Nanobody mutations at a site on a four helix bundle protein

A phenylalanine on one helix, just past a stretch rich in arginine, marked the binding site on the target, a four helix bundle protein. The binder was a nanobody. All structures, and every verdict on whether a mutation helped, hurt or left binding alone, were computed rather than measured.

Target sequence: MHGENPLRTRRKQFALRVMKLVDALPNTRAGDVIGRQVLRAATSVGANYRAAKRGRSRAEFCAKLGIVEEACDECSYWLELLCESGMVAAEALDDLMREANEVTAMVVASIRTARD

Starting nanobody: QVKLQESGGGLVQPGGSLRLSCASSVPMDDVVAMGWYRQAPGKQRELVAGIFSKGNADYADSVKGRFTISRDDAKNTVFLQMNSLTTEDTAVYYCNAFVAIDFIASNYWGQGTQVTVSS

Co-folded model of the target and the binder:
């Protein structure tokens, strides 16, 4: 019974939450540009993590997780801009910012575990 | 909770063969790598063989050509076929799984199975 793999959903849920956020952005040039950038970064997190799990070595796993870490940091940057520009209220971003930071921390820890 | 169940160890004469098995409670989709380490008395634990999700394998120089690691994803199991055994292969063999789930990666270890090669 393979219905007991609950864990793949977190990376998809992160991307889906960013998609919902982007759909709610103002229909302005800045909103359009920043929305495309944060969505690209957020979907890159999941895609590159999936690629890392299919790596051919621990070194390849770490290299791919480095790309995931960079994508997470990029997500955080764009979310900060949305908040500081006033396009999105800080309260609306709190949970998403926390998730991005938690994913970053877990990715860093995973790299360390892979090197052990 | 990931569990690794090892089997197949035992006593064998030099030149003989053994096949070790390691069944994982985690679907192989979540397993980045599985493999076998061994530890002889008074020595450090060393990698014997590892296999990755795409089926590529790595071997210690001391076992190349004699040991073959393989995986059966339908059974969540990895095998180590050990041929042409010598007394230097005597050790406790530990299964290891490097599992990555939801951005968390962890190493899991079996309890070990004794392999003894002696006349």
């Amino acid at each position: 019974m393979h219905g007991e793999n609950p864990l793949r959903t977190r990376r998809k849920q992160f991307a889906l939450r960013v998609m919902k956020l982007v759909d709610a952005l103002p229909n302005t040039r800045a909103g359009d540009v920043i929305g495309r950038q944060v969505l690209r970064a957020a979907t890159s997190v999941g895609a590159n993590y999936r690629a890392a799990k299919r790596g051919r070595s621990r070194a390849e796993f770490c290299a791919k997780l480095g790309i995931v870490e960079e994508a997470c940091d990029e997500c955080s940057y764009w979310l900060e801009l949305l908040c500081e520009s006033g396009m999105v209220a800080a309260e609306a971003l709190d949970d998403l910012m926390r998730e991005a930071n938690e994913v970053t921390a877990m990715v860093v820890a995973s790299i360390r575990t892979a090197r052990d | 909770q990931v569990k690794l169940q090892e089997s197949g160890g035992g006593l064998v004469q030099p030149g003989g063969s053994l096949r070790l098995s390691c069944a994982s409670s985690v679907p192989m989709d979540d397993v980045v790598a599985m493999g076998w380490y061994r530890q002889a008395p008074g020595k450090q634990r060393e990698l014997v063989a590892g296999i990755f999700s795409k089926g590529n394998a790595d071997y210690a120089d001391s076992v190349k050509g004699r040991f073959t690691i393989s995986r059966d994803d339908a059974k969540n199991t990895v095998f180590l076929q050990m041929n042409s055994l010598t007394t230097e292969d005597t050790a406790v063999y530990y299964c290891n799984a490097f599992v990555a789930i939801d951005f968390i990666a962890s190493n899991y270890w079996g309890q070990g199975t004794q392999v003894t090669v002696s006349s």

Numbering runs sequentially along each chain, and residues belong to the nanobody unless marked as the target's. Each candidate was made from, and compared with, the best design so far, called the reference.

1. Asn56Gln lengthened a CDR2 side chain that lay against target Arg56 and hydrogen-bonded to its backbone. Predicted affinity was about the same, and the starting design remained the reference. Glutamine kept the contact but lost the hydrogen bond, suggesting that this bond contributed little.

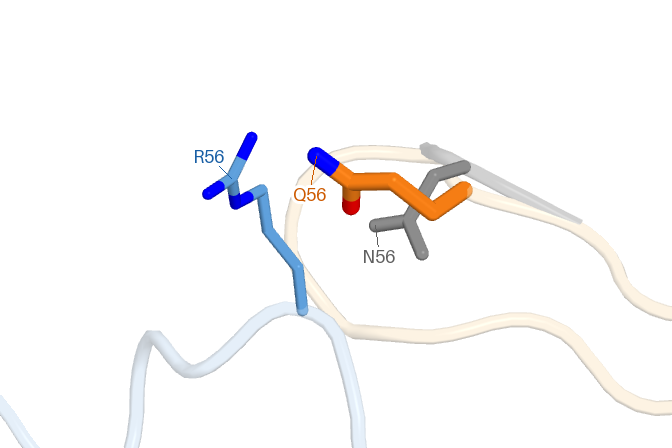
Asn56Gln beside target Arg56, with the old side chain in gray, the new one in orange and target residues in blue. Only one of the repeated predictions is pictured each time, with dashes for its possible hydrogen bonds; a bond that most other predictions lack is treated as absent in the text.

2. Phe103Leu changed a CDR3 residue whose ring sat among target Arg10, Arg11, Val45, Tyr49, Val103 and Met106, and whose backbone hydrogen-bonded to target Tyr49 and Ser110. Predicted binding was weaker, and the mutation was dropped. Leucine preserved the backbone bonds but no longer reached target Arg10, Arg11 or Val45. It probably filled too little of a pocket suited to a broad aromatic ring.

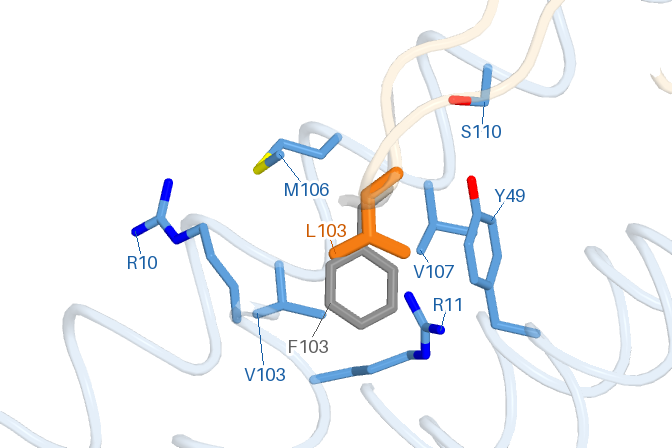
Phe103Leu among target Arg10, Arg11, Tyr49, Val103, Met106 and Ser110.

3. Asn96Phe, Ile101Val and Phe103Val were made together in CDR3. Asn96 had grazed target Arg58, Ile101 had grazed target Tyr49, and Phe103 had occupied the pocket just described. Predicted affinity fell sharply, and none was kept. The complex could not be modelled with confidence. Valine at 103 may have left even more of the pocket empty than leucine did, but its effect could not be separated from the other two.

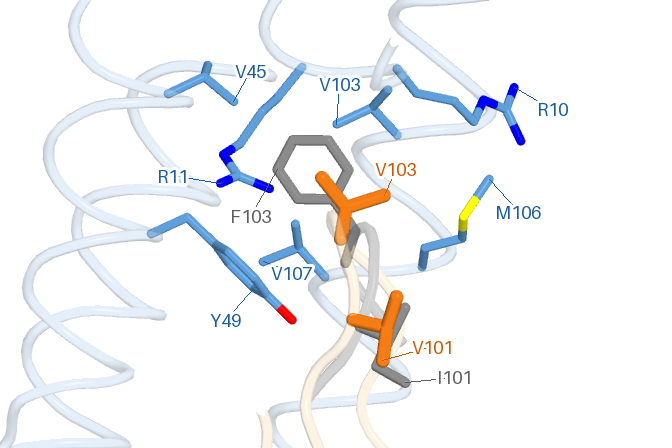
Phe103Val and Ile101Val near target Arg10, Val45, Tyr49 and Met106.

4. Phe98Leu replaced a CDR3 ring that rested on target Arg58, Phe61, Thr113 and Ala114. Predicted affinity rose, and this candidate became the reference. Leucine kept these contacts except for target Thr113, while Ala100 gained contact with target Lys53 and Phe103 with target Val107. The smaller hydrophobic side chain may have let the rest of the loop settle closer to the helices.

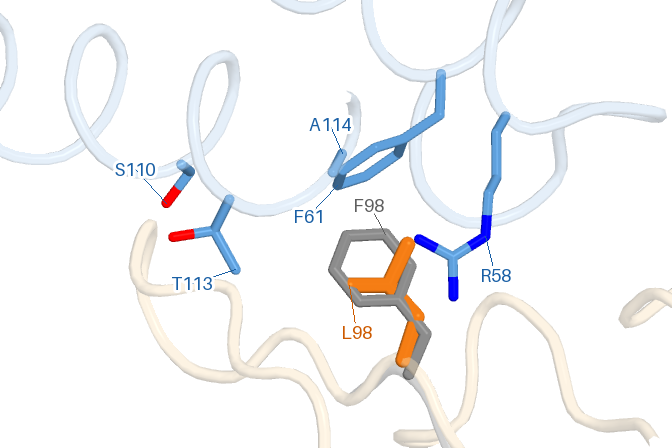
Phe98Leu with target Arg58, Phe61, Thr113 and Ala114.

5. Ala33Glu put an acid at a CDR1 position that had no consistent contact with the target. The candidate ranked higher, so Glu33 joined Leu98 in the reference. Glutamate formed a salt bridge with target Arg58. Phe52 also picked up contact with that arginine, and Lys54 with target Arg56. The likely benefit was a negative side chain long enough to reach a positive partner.

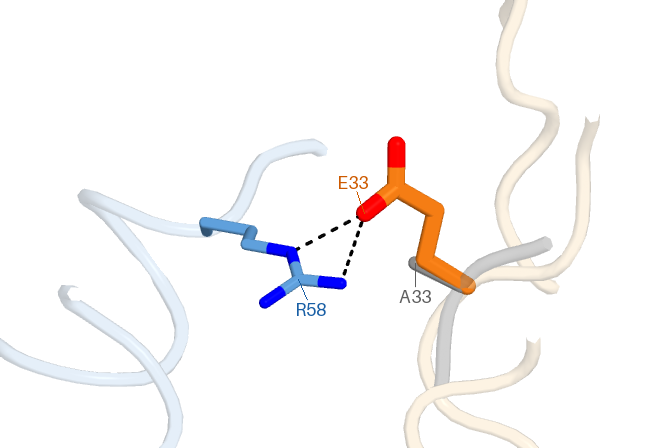
Ala33Glu and target Arg58.

6. Asn56Gln was tried on the updated reference, where asparagine still touched target Arg56 and bonded to its backbone. Predicted binding hardly changed, and asparagine stayed. Glutamine again kept the contact without the hydrogen bond, and Lys54 gained contact with target Arg54. Either amide appeared adequate here.

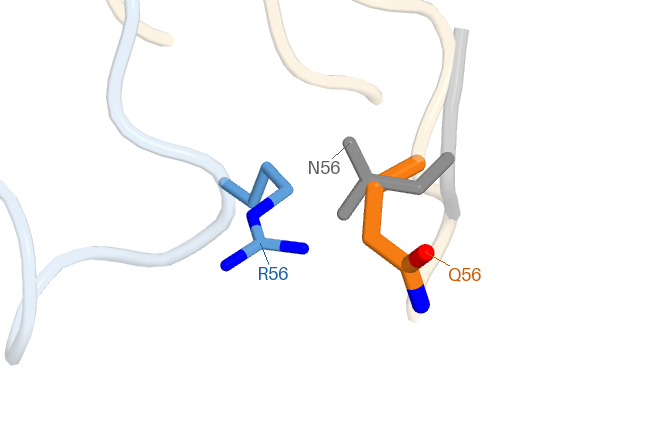
Asn56Gln next to target Arg56.

7. Ser106Gly removed a CDR3 side chain at a position that only brushed target Thr113. The candidate ranked about level with the reference and was not adopted. Glycine made similarly faint contact, while Asp102 gained target Leu7 and Phe103 lost target Arg10. The serine hydroxyl seemed to do little for the interface.

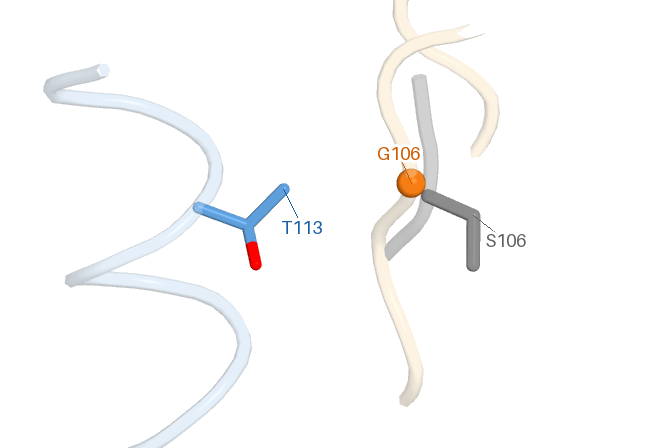
Ser106Gly near target Thr113.

8. Val32Trp greatly enlarged a CDR1 residue that sat against target Phe61. Predicted binding was far weaker, and valine was retained. No reliable pose emerged, so the new contacts were unknown. A plausible explanation was that the indole could not fit into a space that accommodated valine, however well two aromatic rings might pair elsewhere.

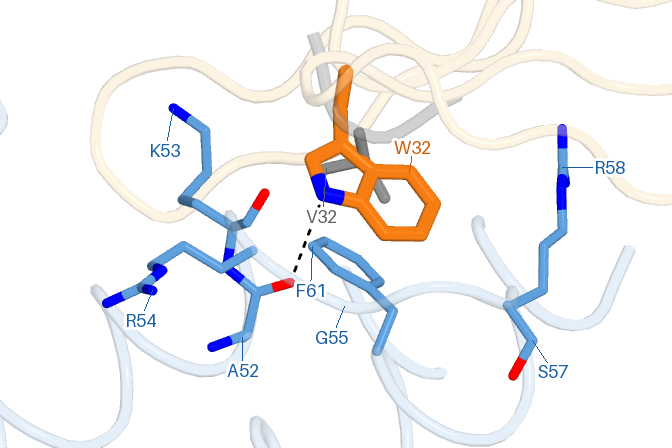
Val32Trp with target Lys53, Arg54, Arg58 and Phe61.

9. Ser53Gly, Leu98Val and Asp102Glu were combined. In the reference, Ser53 of CDR2 skimmed target Lys53, Arg54 and Gly55, and Leu98 lay on target Arg58, Phe61 and Ala114. Asp102 of CDR3 touched target Arg10 and hydrogen-bonded to its backbone. Predicted affinity decreased greatly, and all three were discarded. Gly53 only grazed target Gly55, Val98 only grazed target Arg58, and Glu102 traded target Arg10 for target Leu7. Asn107 also lost its hydrogen bond to target Arg58. Valine may have been too short where leucine fitted, although no mutation was tested alone.

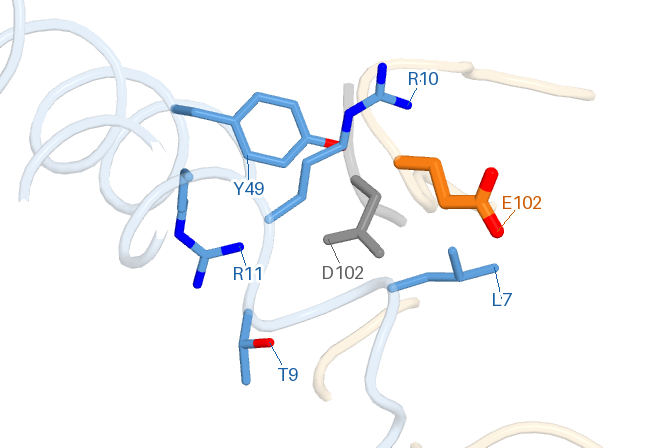
Asp102Glu near target Leu7, Thr9, Arg10, Arg11 and Tyr49.

10. Ala100Lys introduced a long, positive side chain into CDR3. Alanine had nestled against target Lys53 and Phe61, with its backbone hydrogen-bonded to that lysine. The mutation was expected to reduce affinity severely and was rejected. The nanobody could not be placed with confidence. Crowding in a tight space, repulsion from target Lys53, or both could have been responsible.

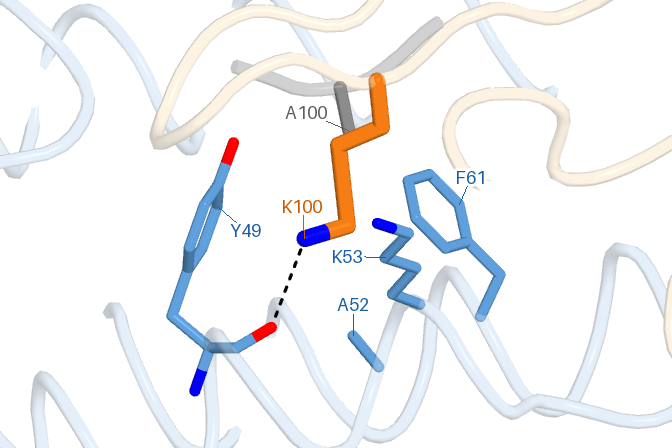
Ala100Lys among target Tyr49, Ala52, Lys53 and Phe61.

11. Phe52Glu substituted an acid for a CDR2 ring that lay across target Arg56, Ser57 and Arg58. This candidate ranked far lower, leaving the reference unchanged. Glutamate touched only target Arg56, and both Lys54 and Asn56 lost their hold on that residue. New contacts elsewhere, including a salt bridge from Asp30 to target Arg8, did not compensate. Despite its positive charge, this patch apparently favored a flat ring lying along it over a carboxylate.

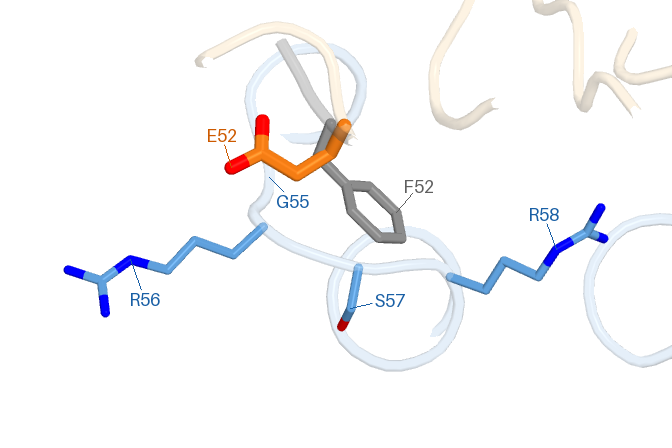
Phe52Glu beside target Gly55, Arg56, Ser57 and Arg58.

12. Ser53Ile placed a branched hydrophobic residue where serine had lightly touched target Lys53, Arg54 and Gly55. Predicted affinity held roughly steady, and serine stayed. Isoleucine leaned on target Arg54, while Asp102 lost its packing against target Arg10. The position seemed to have room for extra bulk without any net reward for it.

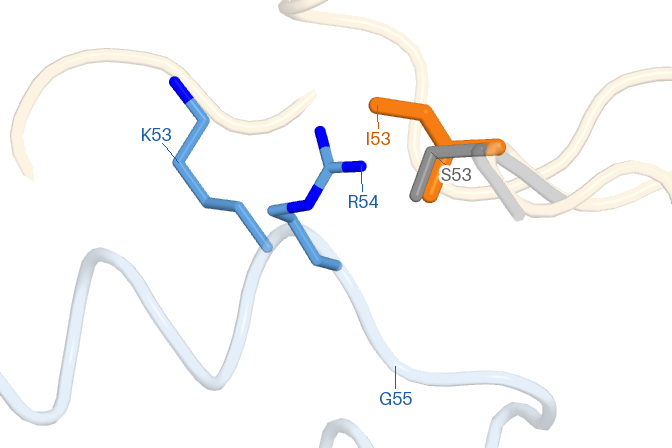
Ser53Ile with target Lys53, Arg54 and Gly55.

13. Asp29His, Ala100Ser and Ser106Gly came together. Asp29 of CDR1 had marginal contact with target Lys53, Ala100 sat against target Lys53 and Phe61, and Ser106 brushed target Thr113. Predicted binding was stronger, and all three entered the reference. Ser100 added a hydrogen bond to target Tyr49, keeping the backbone bond to target Lys53 and the contact with target Phe61. His29 and Gly106 made only faint contacts. Asp30 met target Glu4 and bonded to its backbone despite their like charges, while Phe52 lost target Arg58. A small hydroxyl may have fitted at 100 where lysine could not, but the gain could not be assigned to one mutation; Ser106Gly alone had been neutral.

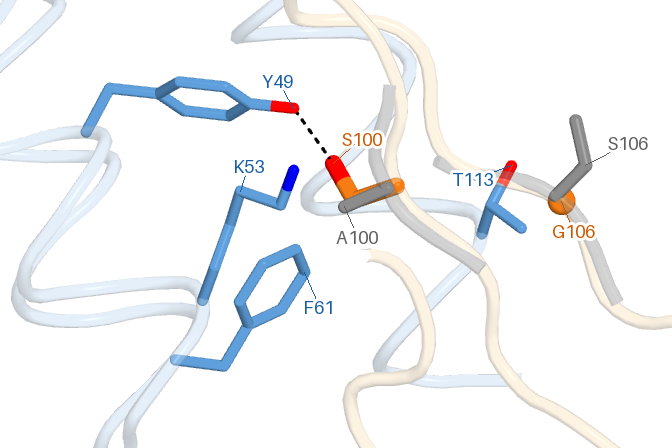
Ala100Ser and Ser106Gly with target Tyr49, Lys53, Phe61 and Thr113.

14. Ala105Ser added a hydroxyl to a CDR3 residue that touched target Phe61 and Ser110 and bonded to the latter through its backbone. There was little change in predicted affinity, and alanine was kept. Serine made a further hydrogen bond to target Ser110, and Phe52 regained target Arg58. However, position 105 lost target Phe61, and Phe103 lost target Val68 and Val107. The polar gain may have been offset by poorer hydrophobic packing.

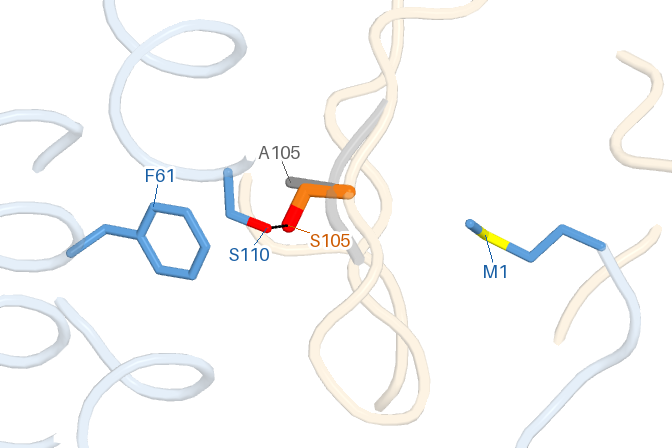
Ala105Ser near target Met1, Phe61 and Ser110.

15. Val26Leu, Ile104Asn and Gly106Leu were made at once. Val26 of CDR1 had skimmed target Gly3, Ile104 of CDR3 had rested on target Met106, and Gly106 had skimmed target Thr113. Predicted affinity fell, and the set was dropped. Leu26 had no stable contact, Asn104 still met target Met106, and Leu106 remained marginal. Phe52 gained target Arg58 and Ala105 gained target Thr113, so the contacts did not readily explain the decline. One possibility, not tested alone, was that a polar amide suited methionine less well than isoleucine did.

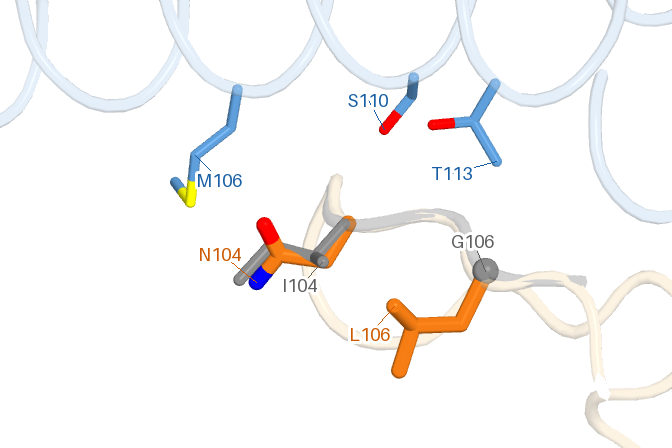
Ile104Asn and Gly106Leu with target Met106, Ser110 and Thr113.

16. Ser53Asp brought a negative charge to the serine position bordering target Lys53, Arg54 and Gly55. The candidate ranked about the same and was not carried forward. Aspartate lay against target Arg54 and formed a salt bridge with it, while Asp30 lost its packing on target Glu4. The bridge may have barely repaid the cost of taking both charges out of water. As with isoleucine, extra contact here brought no clear benefit.

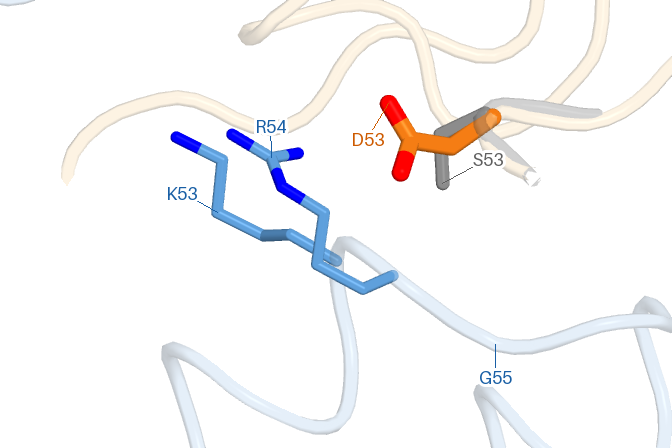
Ser53Asp beside target Lys53, Arg54 and Gly55.

17. Asp30Tyr replaced a CDR1 acid that formed a salt bridge with target Lys53 and a hydrogen bond to the backbone of target Glu4. Predicted affinity decreased, and aspartate stayed. Tyrosine only grazed target Lys53. Ser100 also lost its backbone bond to that lysine, and Ile101 lost target Gly3 and Glu4. The acid probably helped to hold this part of the target against CDR3 as well as pairing with its charge.

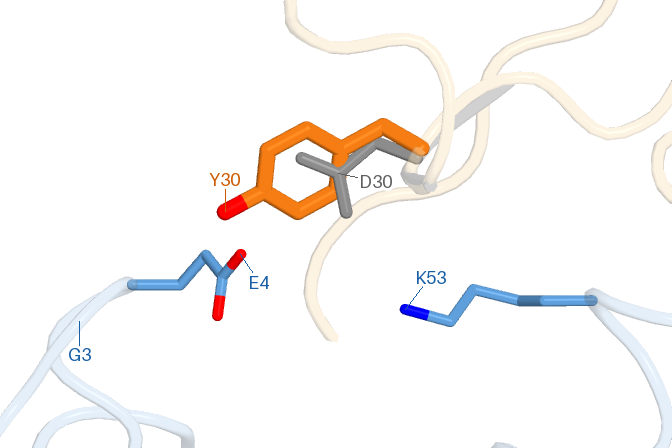
Asp30Tyr near target Gly3, Glu4 and Lys53.

The best design overall was candidate 13, which carried Asp29His, Ala33Glu, Phe98Leu, Ala100Ser and Ser106Gly. Its predicted binding was far stronger than that of the starting nanobody, and its interface was modelled with confidence.

Final nanobody: QVKLQESGGGLVQPGGSLRLSCASSVPMHDVVEMGWYRQAPGKQRELVAGIFSKGNADYADSVKGRFTISRDDAKNTVFLQMNSLTTEDTAVYYCNALVSIDFIAGNYWGQGTQVTVSS

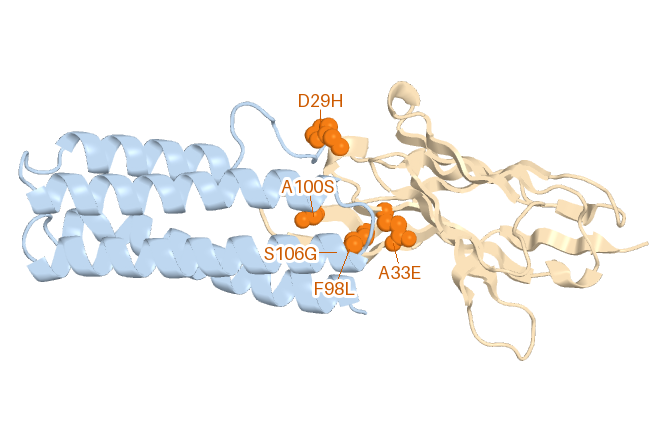
The whole final complex, with the target in pale blue, the nanobody in pale orange and the side chains that differ from the start as orange spheres.

Against this target, the predictions favored an interface carried mainly by CDR3, with side chains matched to the available space. That meant an aromatic ring at 103 in the pocket around target Tyr49 and Met106, a medium-sized leucine at 98, and compact residues at 32 and 100 against target Phe61. Serine at 100 and a hydrophobic residue at 104 also looked suitable, though that evidence came from combined mutations. Along the target's basic stretch, the predictions favored acids at 30 and 33, paired with target Lys53 and Arg58, and a ring at 52.

The predictions disfavored shrinking Phe103, placing tryptophan at 32 or lysine at 100, trading Phe52 for an acid, and exchanging Asp30 for tyrosine. The single substitutions tried at 53, 56, 105 and 106 made little difference, even when they added a hydrogen bond or a salt bridge.